The target is a copper amine oxidase N-terminal domain-containing protein from Paenibacillus, possibly just one domain of the full protein. The binder is a helical minibinder of 72 residues.

Target sequence: MKFLFELMLSMLMLTNGSTGEPITREDIQAYLTLHHLKYADVKIVNDRSALLVSVKGEHARASILTKSSKNKFVMQPNEYVWKEDEDGISVEQLGEYLCIVIHDKALSHDMDFVNIIYTDDNMVERKDRYYFNGKQALIMPIPKQKEHLVVAIYGNDGFIHDMIKHVPQAWK

Starting binder sequence: MKKLERAFVFLYEELKAGSDEKDIKEKLKKFKLSEEEIDKILAIAKEIVNKLTMGEFLDAMADFLEEYRKSQ

A model of the two together, with the target as the first chain:
Amino acid sequence: MKFLFELMLSMLMLTNGSTGEPITREDIQAYLTLHHLKYADVKIVNDRSALLVSVKGEHARASILTKSSKNKFVMQPNEYVWKEDEDGISVEQLGEYLCIVIHDKALSHDMDFVNIIYTDDNMVERKDRYYFNGKQALIMPIPKQKEHLVVAIYGNDGFIHDMIKHVPQAWK
Amino acid sequence: MKKLERAFVFLYEELKAGSDEKDIKEKLKKFKLSEEEIDKILAIAKEIVNKLTMGEFLDAMADFLEEYRKSQ
Repeated sequence: MKFLFELMLSMLMLTNGSTGEPITREDIQAYLTLHHLKYADVKIVNDRSALLVSVKGEHARASILTKSSKNKFVMQPNEYVWKEDEDGISVEQLGEYLCIVIHDKALSHDMDFVNIIYTDDNMVERKDRYYFNGKQALIMPIPKQKEHLVVAIYGNDGFIHDMIKHVPQAWK
Repeated sequence: MKKLERAFVFLYEELKAGSDEKDIKEKLKKFKLSEEEIDKILAIAKEIVNKLTMGEFLDAMADFLEEYRKSQ
């Protein structure tokens, strides 16, 4: 299931756009409102596609919304569902993206940002920071790295509430 | 040692950012570390933080703390 979802995401990210207008955040919000859907984070991955993550209890779901050449929206049928880790947080790789989910709503209000710390191809240590801004989930691009990522989750109190070592899935 | 690895990640990042040592010490008290251990950990971390990657730093701090606790 995950492999097919990631394959579809990869193929959609490589395709050129259509003659219609590019997908916008306003388009996505209108679609969600029309269909009574709530998503914890949304990432536009190209002119036609957005990666969406929703949270329901112990489970998170990744979906792909596409905008066709006729300016119609299609929720792709291949979805991926995963479960929280022991601490009410989950970290999942979705193709070239990393997704962090805070499954407990109360806990999510205490979370501020994530630092992704890694060593790049030139052996230089780098740090990317992403803010939750009230969201229960974060969809972040995976940087090019030599070994693994340290994913550090910080609360509004400036304290590190969780950390994960992540080895990105790759071909070799 | 899992909770302590998180403490070392926090320590690494705060030192790299130039954060106030008083605030670092206060927050380190939330881990299973004695005040003496925190003082020793800070002293060593300050000497090595700019010489190592995150991964190397975590390993060095874990080794140091294990050795220190054995000597007590």

The site is a set of strands and an adjoining loop. The target presents hydrophobic side chains there (I117, V150, Y154, F159, I160, M163) among polar and charged ones (N115, E125, K127, D157, K165). The starting binder meets it with helix 1, the end of helix 2 and the start of helix 4.

Nothing here is measured in a lab: the structures are computed, and every effect is judged from the predicted interface. Each round mutates the working design, meaning the best so far, and is compared with it.

## Round 1: K30R

K30R has a large positive predicted effect. In helix 2 of the binder, K30 rests against the target's F159. Arginine keeps that contact and adds a salt bridge to the target's D157, probably because its longer, broader charged end reaches the carboxylate more easily. The binder's E5 and V9 also gain contact with the target's M163, and its M54 with V150. R30 enters the working design.

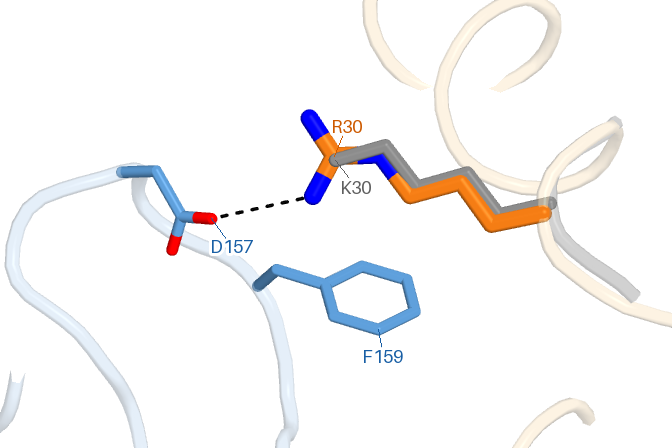
K30R beside the target's D157 and F159, with the old side chain in gray, the new one in orange and target residues in blue. Throughout, dashed lines are the polar contacts of just the one model drawn; only those that persist from model to model count as bonds in the text.

## Round 2: F10M/T53L

With F10M/T53L, the modelled interaction gets much weaker, and the binder can no longer be placed reliably. F10, in helix 1, lies against the target's Y154 and I160, while the binder's loop residue T53 only grazes the target's E125. Trading a flat ring for flexible methionine seems the likelier cost, but the two mutations are not separated. Both are dropped.

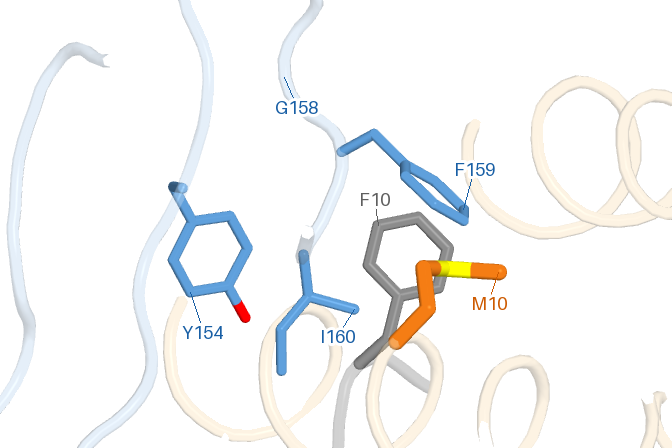
F10M, overlaid on the earlier design's pose, with the target's Y154, F159 and I160.

## Round 3: F10I

The predicted effect of F10I alone is strongly negative, again with an uncertain binding position. Isoleucine is hydrophobic, but shorter and branched near the backbone. Together with the methionine result, this suggests that the surface at the target's Y154 and I160 needs the reach and broad face of a ring. F10 stays.

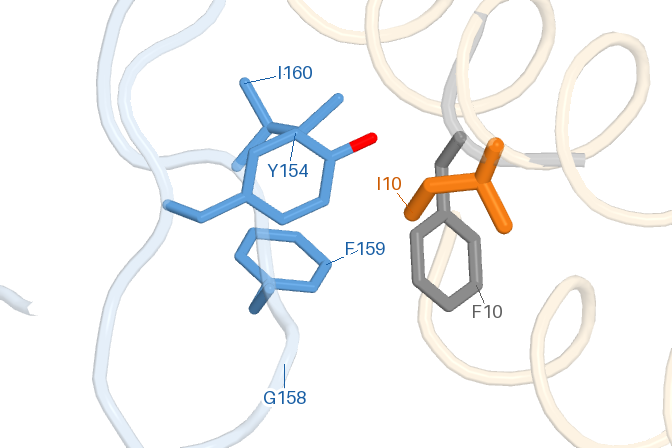
F10I near the target's Y154, F159 and I160.

## Round 4: E13Y

E13Y makes the modelled interaction far weaker, leaving no dependable placement. From helix 1, E13 hydrogen bonds to the target's N115 and Y154, forms a salt bridge with K127 and touches I117. Tyrosine is bulkier and uncharged, so it probably cannot reproduce this network. The glutamate is kept.

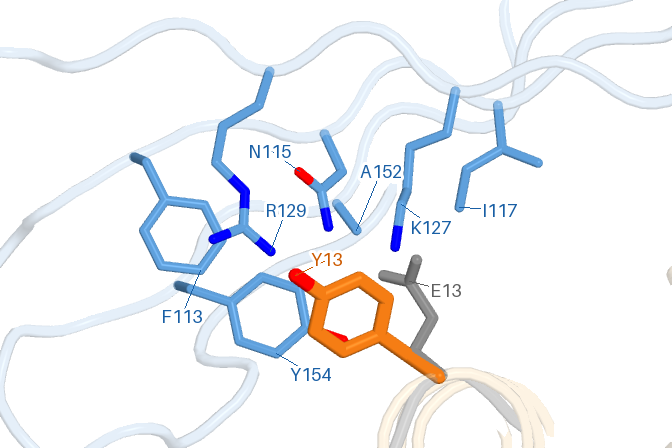
E13Y, overlaid on the earlier design's pose, among the target's N115, I117, K127 and Y154.

## Round 5: E13K

For E13K, the predicted effect is also large and negative, and the complex is unresolved. Lysine would put a positive charge beside the target's K127, and it cannot accept hydrogen bonds from N115 or Y154. Both substitutions point to a need for the carboxylate, so E13 remains.

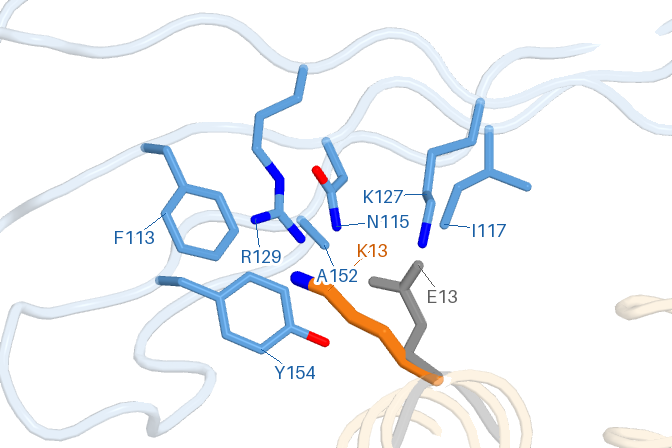
E13K, overlaid on the earlier design's pose, with the target's N115, K127 and Y154.

## Round 6: K27G

The modelled interaction weakens sharply with K27G, and no trustworthy arrangement emerges. The binder's K27 lies along the target's F159 and hydrogen bonds to the backbone of D157. Glycine has no side chain for either job and may also loosen helix 2. The mutation is discarded.

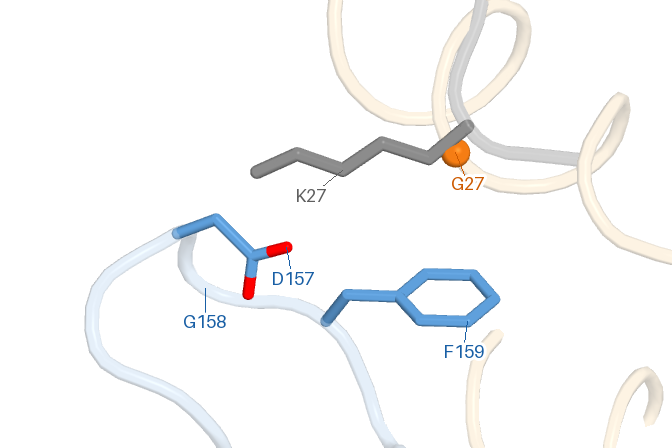
K27G, overlaid on the earlier design's pose, next to the target's D157, G158 and F159.

## Round 7: V9F/M54H

V9F/M54H has a strongly negative predicted effect, with the binder's position left in doubt. V9 in helix 1 fits against the target's V150, I160 and M163. M54 in helix 4 covers the target's I117 and V150, and its backbone hydrogen bonds to E125. Phenylalanine may crowd this hydrophobic patch, and histidine may be too polar for it. Either could be responsible, and neither is kept.

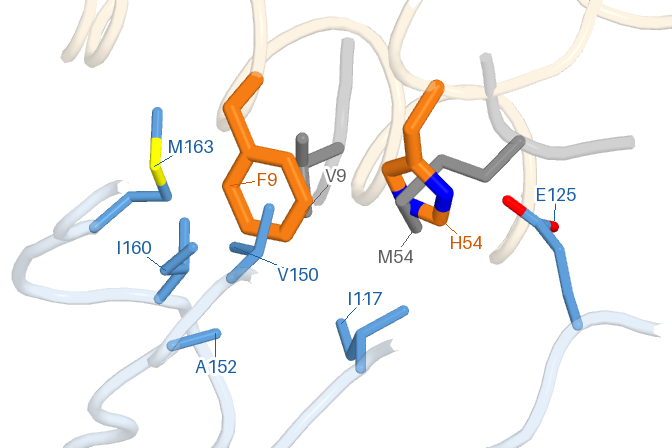
V9F/M54H with the target's I117, E125, V150, I160 and M163.

## Round 8: R6P

R6P leaves the modelled interaction much weaker. In helix 1, R6 runs along the target's I160 through M163 and hydrogen bonds to the I160 backbone. Proline still touches I160 and M163, but loses the hydrogen bond and the contacts with H161 and D162. The binder's F10 also slips off the target's Y154, which would fit proline distorting the helix. R6 is retained.

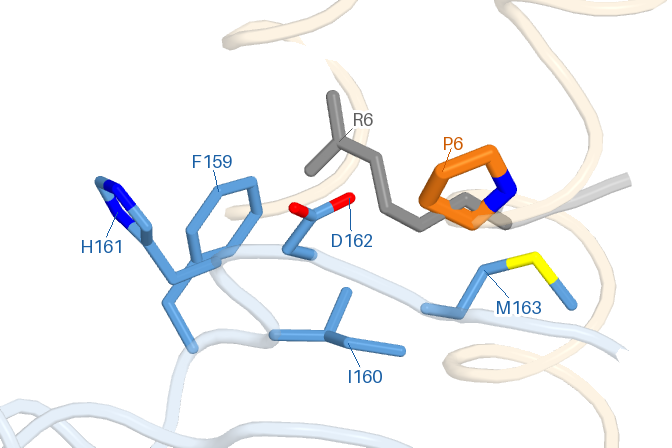
R6P beside the target's I160, H161, D162 and M163.

## Round 9: V9L/M54E

The predicted effect of V9L/M54E is heavily negative, and the model settles on no reliable complex. Leucine adds bulk where the binder's V9 meets the target's V150, I160 and M163. Glutamate at binder position 54 would bring a charge onto the target's I117 and V150, close to the acidic E125. Both are plausible costs, and the pair is set aside.

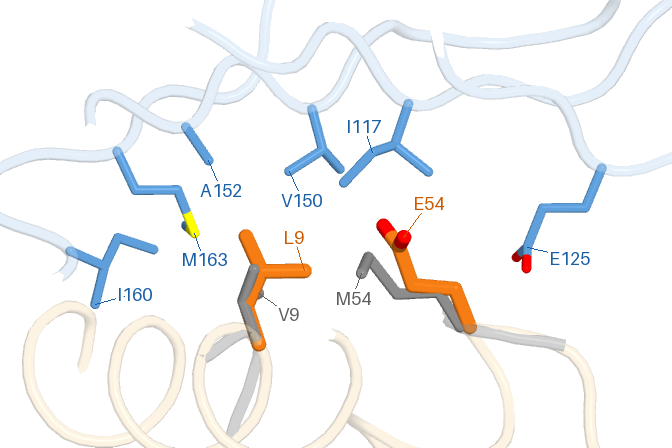
V9L/M54E, overlaid on the earlier design's pose, with the target's I117, E125, V150 and I160.

## Round 10: R6Q/M54I

With R6Q/M54I, the modelled interaction gets stronger. The binder's Q6 keeps the hydrogen bond to the target's I160 backbone and adds one to the H161 backbone, a natural role for an amide. I54 preserves methionine's contacts with the target's I117 and V150 and the backbone bond to E125, and now also presses against E125. Elsewhere, the binder's F10 gains contact with the target's F159, while its Y12 no longer leans on E125. The credit cannot be divided, and both mutations join the working design.

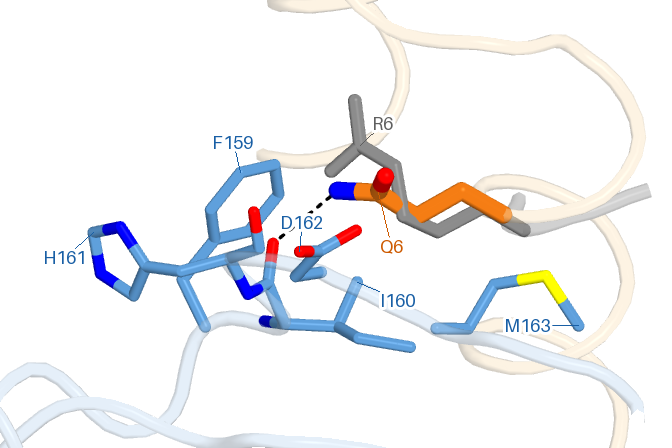
R6Q alongside the target's I160, H161, D162 and M163.

## Round 11: K3M/E5Q

K3M/E5Q has a negative predicted effect. Binder position 3 makes no lasting target contact with either residue. Nearby in helix 1, Q5 still touches the target's M163 but loses the salt bridge that E5 makes with K165. The binder's D59 pairs with K165 instead, and its Y12 settles back against E125, but Q6 loses its hydrogen bonds to the target backbone. Removing the charge at position 5 is the likelier cause, though it is not tested alone. Neither mutation is adopted.

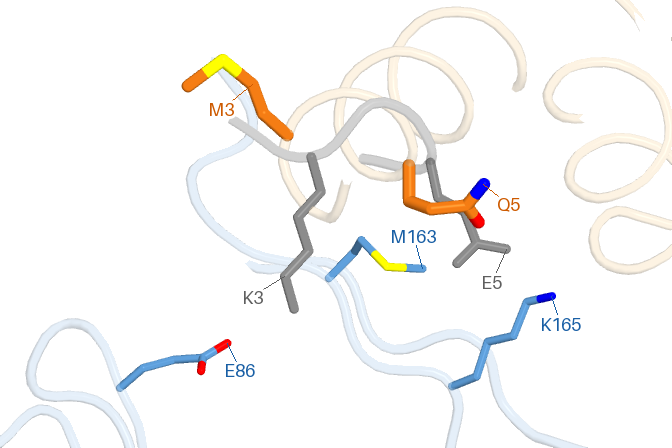
K3M/E5Q with the target's E86, M163 and K165.

## Round 12: E14K/R30E

Under E14K/R30E the modelled interaction becomes far weaker, with no credible placement. The binder's E14 has no consistent target contact, whereas its R30 pairs with the target's D157 and rests on F159. Glutamate at position 30 would turn that attraction into repulsion, the more direct explanation, although E14K may contribute. The working design is unchanged.

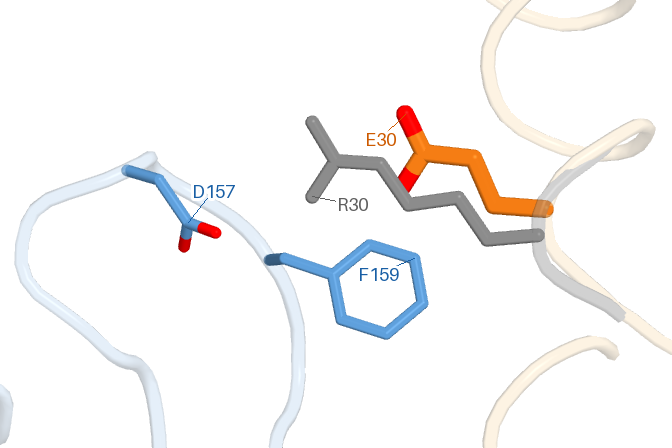
R30E next to the target's D157 and F159.

## Round 13: K2V/R30W

The predicted effect is large and negative for K2V/R30W, and the binding position is again uncertain. The binder's K2 makes no regular target contact in the working design. Tryptophan at position 30 could in principle cover the target's F159, but it is bulky and cannot form the salt bridge with D157. Hydrophobic surface seems a poor substitute for the charge, though K2V is not ruled out. Both are rejected.

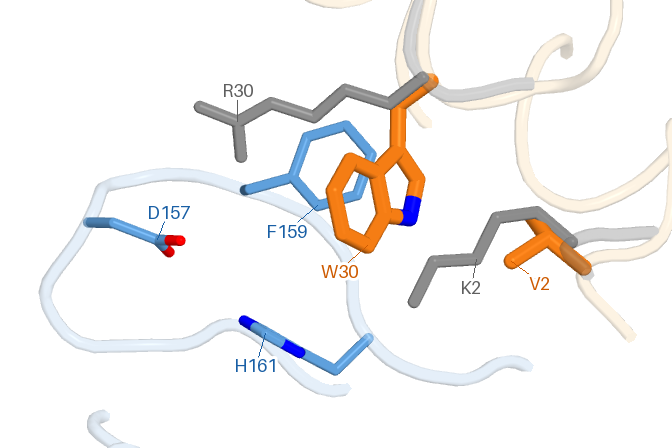
K2V/R30W, overlaid on the earlier design's pose, with the target's D157, F159 and H161.

## Round 14: V9M/Y12K

V9M/Y12K greatly weakens the modelled interaction, and the binder finds no secure position. In helix 1, Y12 hydrogen bonds to the target's E125. Lysine might be expected to pair with that glutamate, but no such benefit shows. Methionine is another enlargement of V9, hinting at limited room by the target's V150 and I160, although each enlargement comes with a second mutation. V9 and Y12 stay.

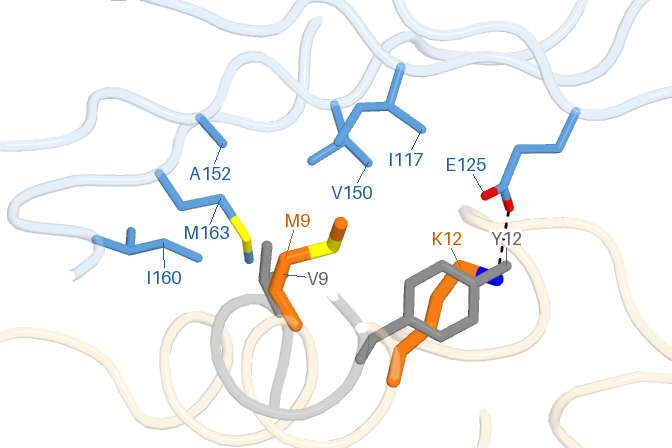
V9M/Y12K with the target's E125, V150, I160 and M163.

## Round 15: Y12H/I54N

For Y12H/I54N, the predicted effect is strongly negative, with no well-defined complex. Histidine is shorter than the binder's Y12 and may not reach the target's E125. Asparagine replaces I54 with a polar group over the target's I117 and V150. Like histidine and glutamate before it, this suggests that position 54 should be nonpolar, without isolating the effect. The pair is dropped.

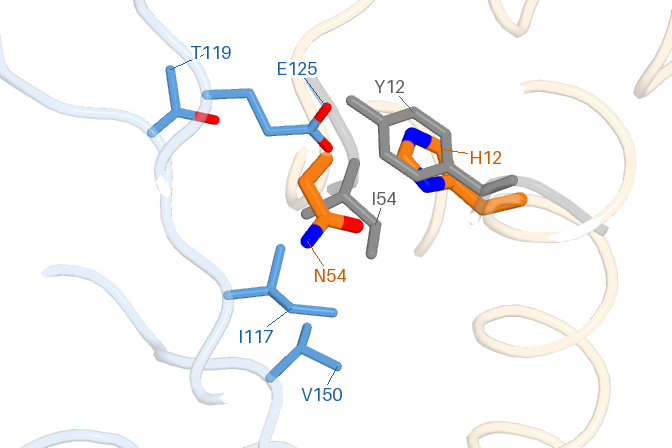
Y12H/I54N near the target's I117, T119, E125 and V150.

## Round 16: E14Q/T53H

The modelled interaction gets stronger with E14Q/T53H. Where the binder's T53 only skims the target's E125, H53 hydrogen bonds to T119 and lies against T119, V124 and E125. Q14, in helix 1, just brushes the target's G158. Contact with E125 is regained by the binder's Y12 and lost by its I54. The histidine ring, offering both a flat surface and a polar atom, probably supplies most of the gain, but Q14 may share in it. Both are carried forward.

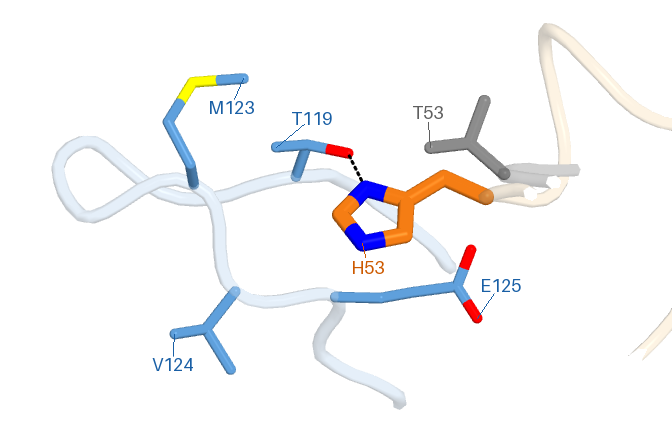
T53H with the target's T119, M123, V124 and E125.

## Round 17: K27V/R30M

K27V/R30M has a large negative predicted effect and leaves the placement unreliable. Both binder residues lie against the target's F159, and R30 also pairs with D157. Valine shortens one side chain and methionine removes the other's charge. In line with the earlier changes here, this target loop appears to favor long, positive side chains. K27 and R30 remain.

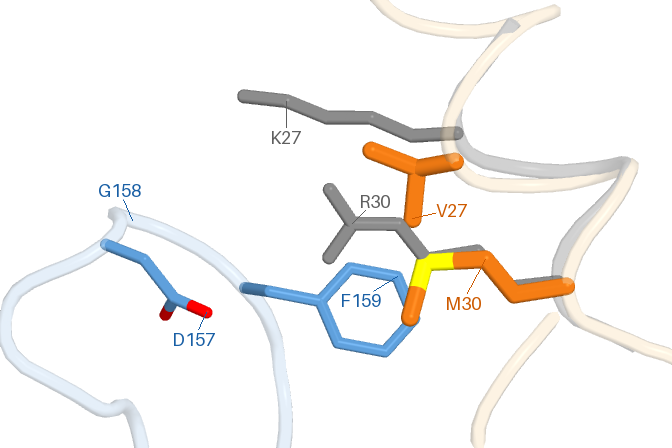
K27V/R30M, overlaid on the earlier design's pose, beside the target's D157, G158 and F159.

## Round 18: H53K/L58K

With H53K/L58K, the modelled interaction is much weaker. The binder's K53 still touches the target's T119 and E125 and hydrogen bonds to the M123 backbone, but it gives up the T119 hydrogen bond and the V124 contact. In helix 4, L58 only lightly meets the target's V150, while K58 brings a positive charge close to the target's K165. The binder's V9 and I54 gain contact with M163 and E125, respectively, and its E13 loses some with N115. Repulsion and the lost histidine contacts may both matter. Neither mutation is kept.

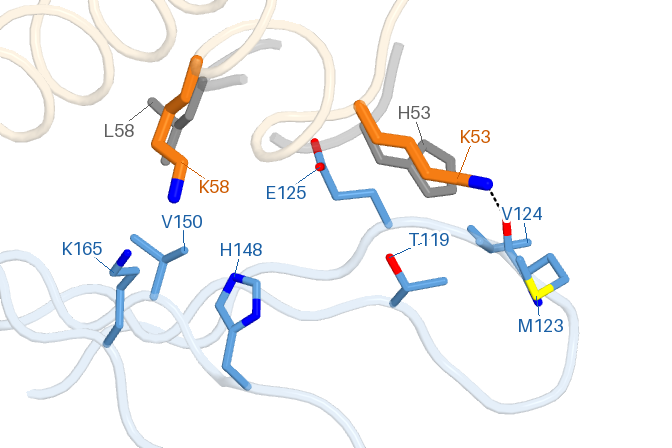
H53K/L58K with the target's T119, M123, V124, E125, V150 and K165.

## The final design

The best design comes from round 16 and carries R6Q/E14Q/K30R/T53H/M54I. Its modelled interaction is much stronger than the starting binder's, and its interface is predicted with confidence. In this model the binder's K2 also forms a salt bridge with the target's D162.

Final binder sequence: MKKLEQAFVFLYEQLKAGSDEKDIKEKLKRFKLSEEEIDKILAIAKEIVNKLHIGEFLDAMADFLEEYRKSQ

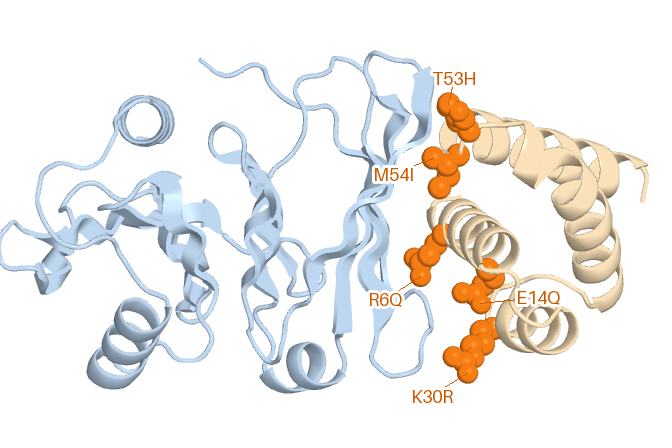
The whole final complex, with the target in pale blue, the binder in pale orange and the side chains that differ from the start as orange spheres.

## What the target wants

Single mutations give the clearest guidance. The predictions favor an aromatic ring at binder position 10 against the target's Y154, F159 and I160, and a glutamate at 13 for N115, K127 and Y154. They favor arginine at 30, which pairs with the target's D157 while covering F159, and a long side chain such as lysine at 27, also on F159.

Paired mutations give more tentative guidance. The predictions lean toward a small hydrophobic residue at binder position 9 for the target's V150 and I160, and a nonpolar one at 54 for I117 and V150. Around these, they favor an acid at 5 for the target's K165, a hydrogen bond donor such as glutamine at 6 for the I160 backbone, tyrosine at 12 for E125, and histidine at 53 for T119.

The predictions argue against proline at binder position 6, glycine at 27, a non-aromatic residue at 10 and loss of the acid at 13. They also suggest avoiding extra bulk at 9, polar groups at 54, loss of the positive charge at 30, and any like charge facing the target's K127, D157 or K165.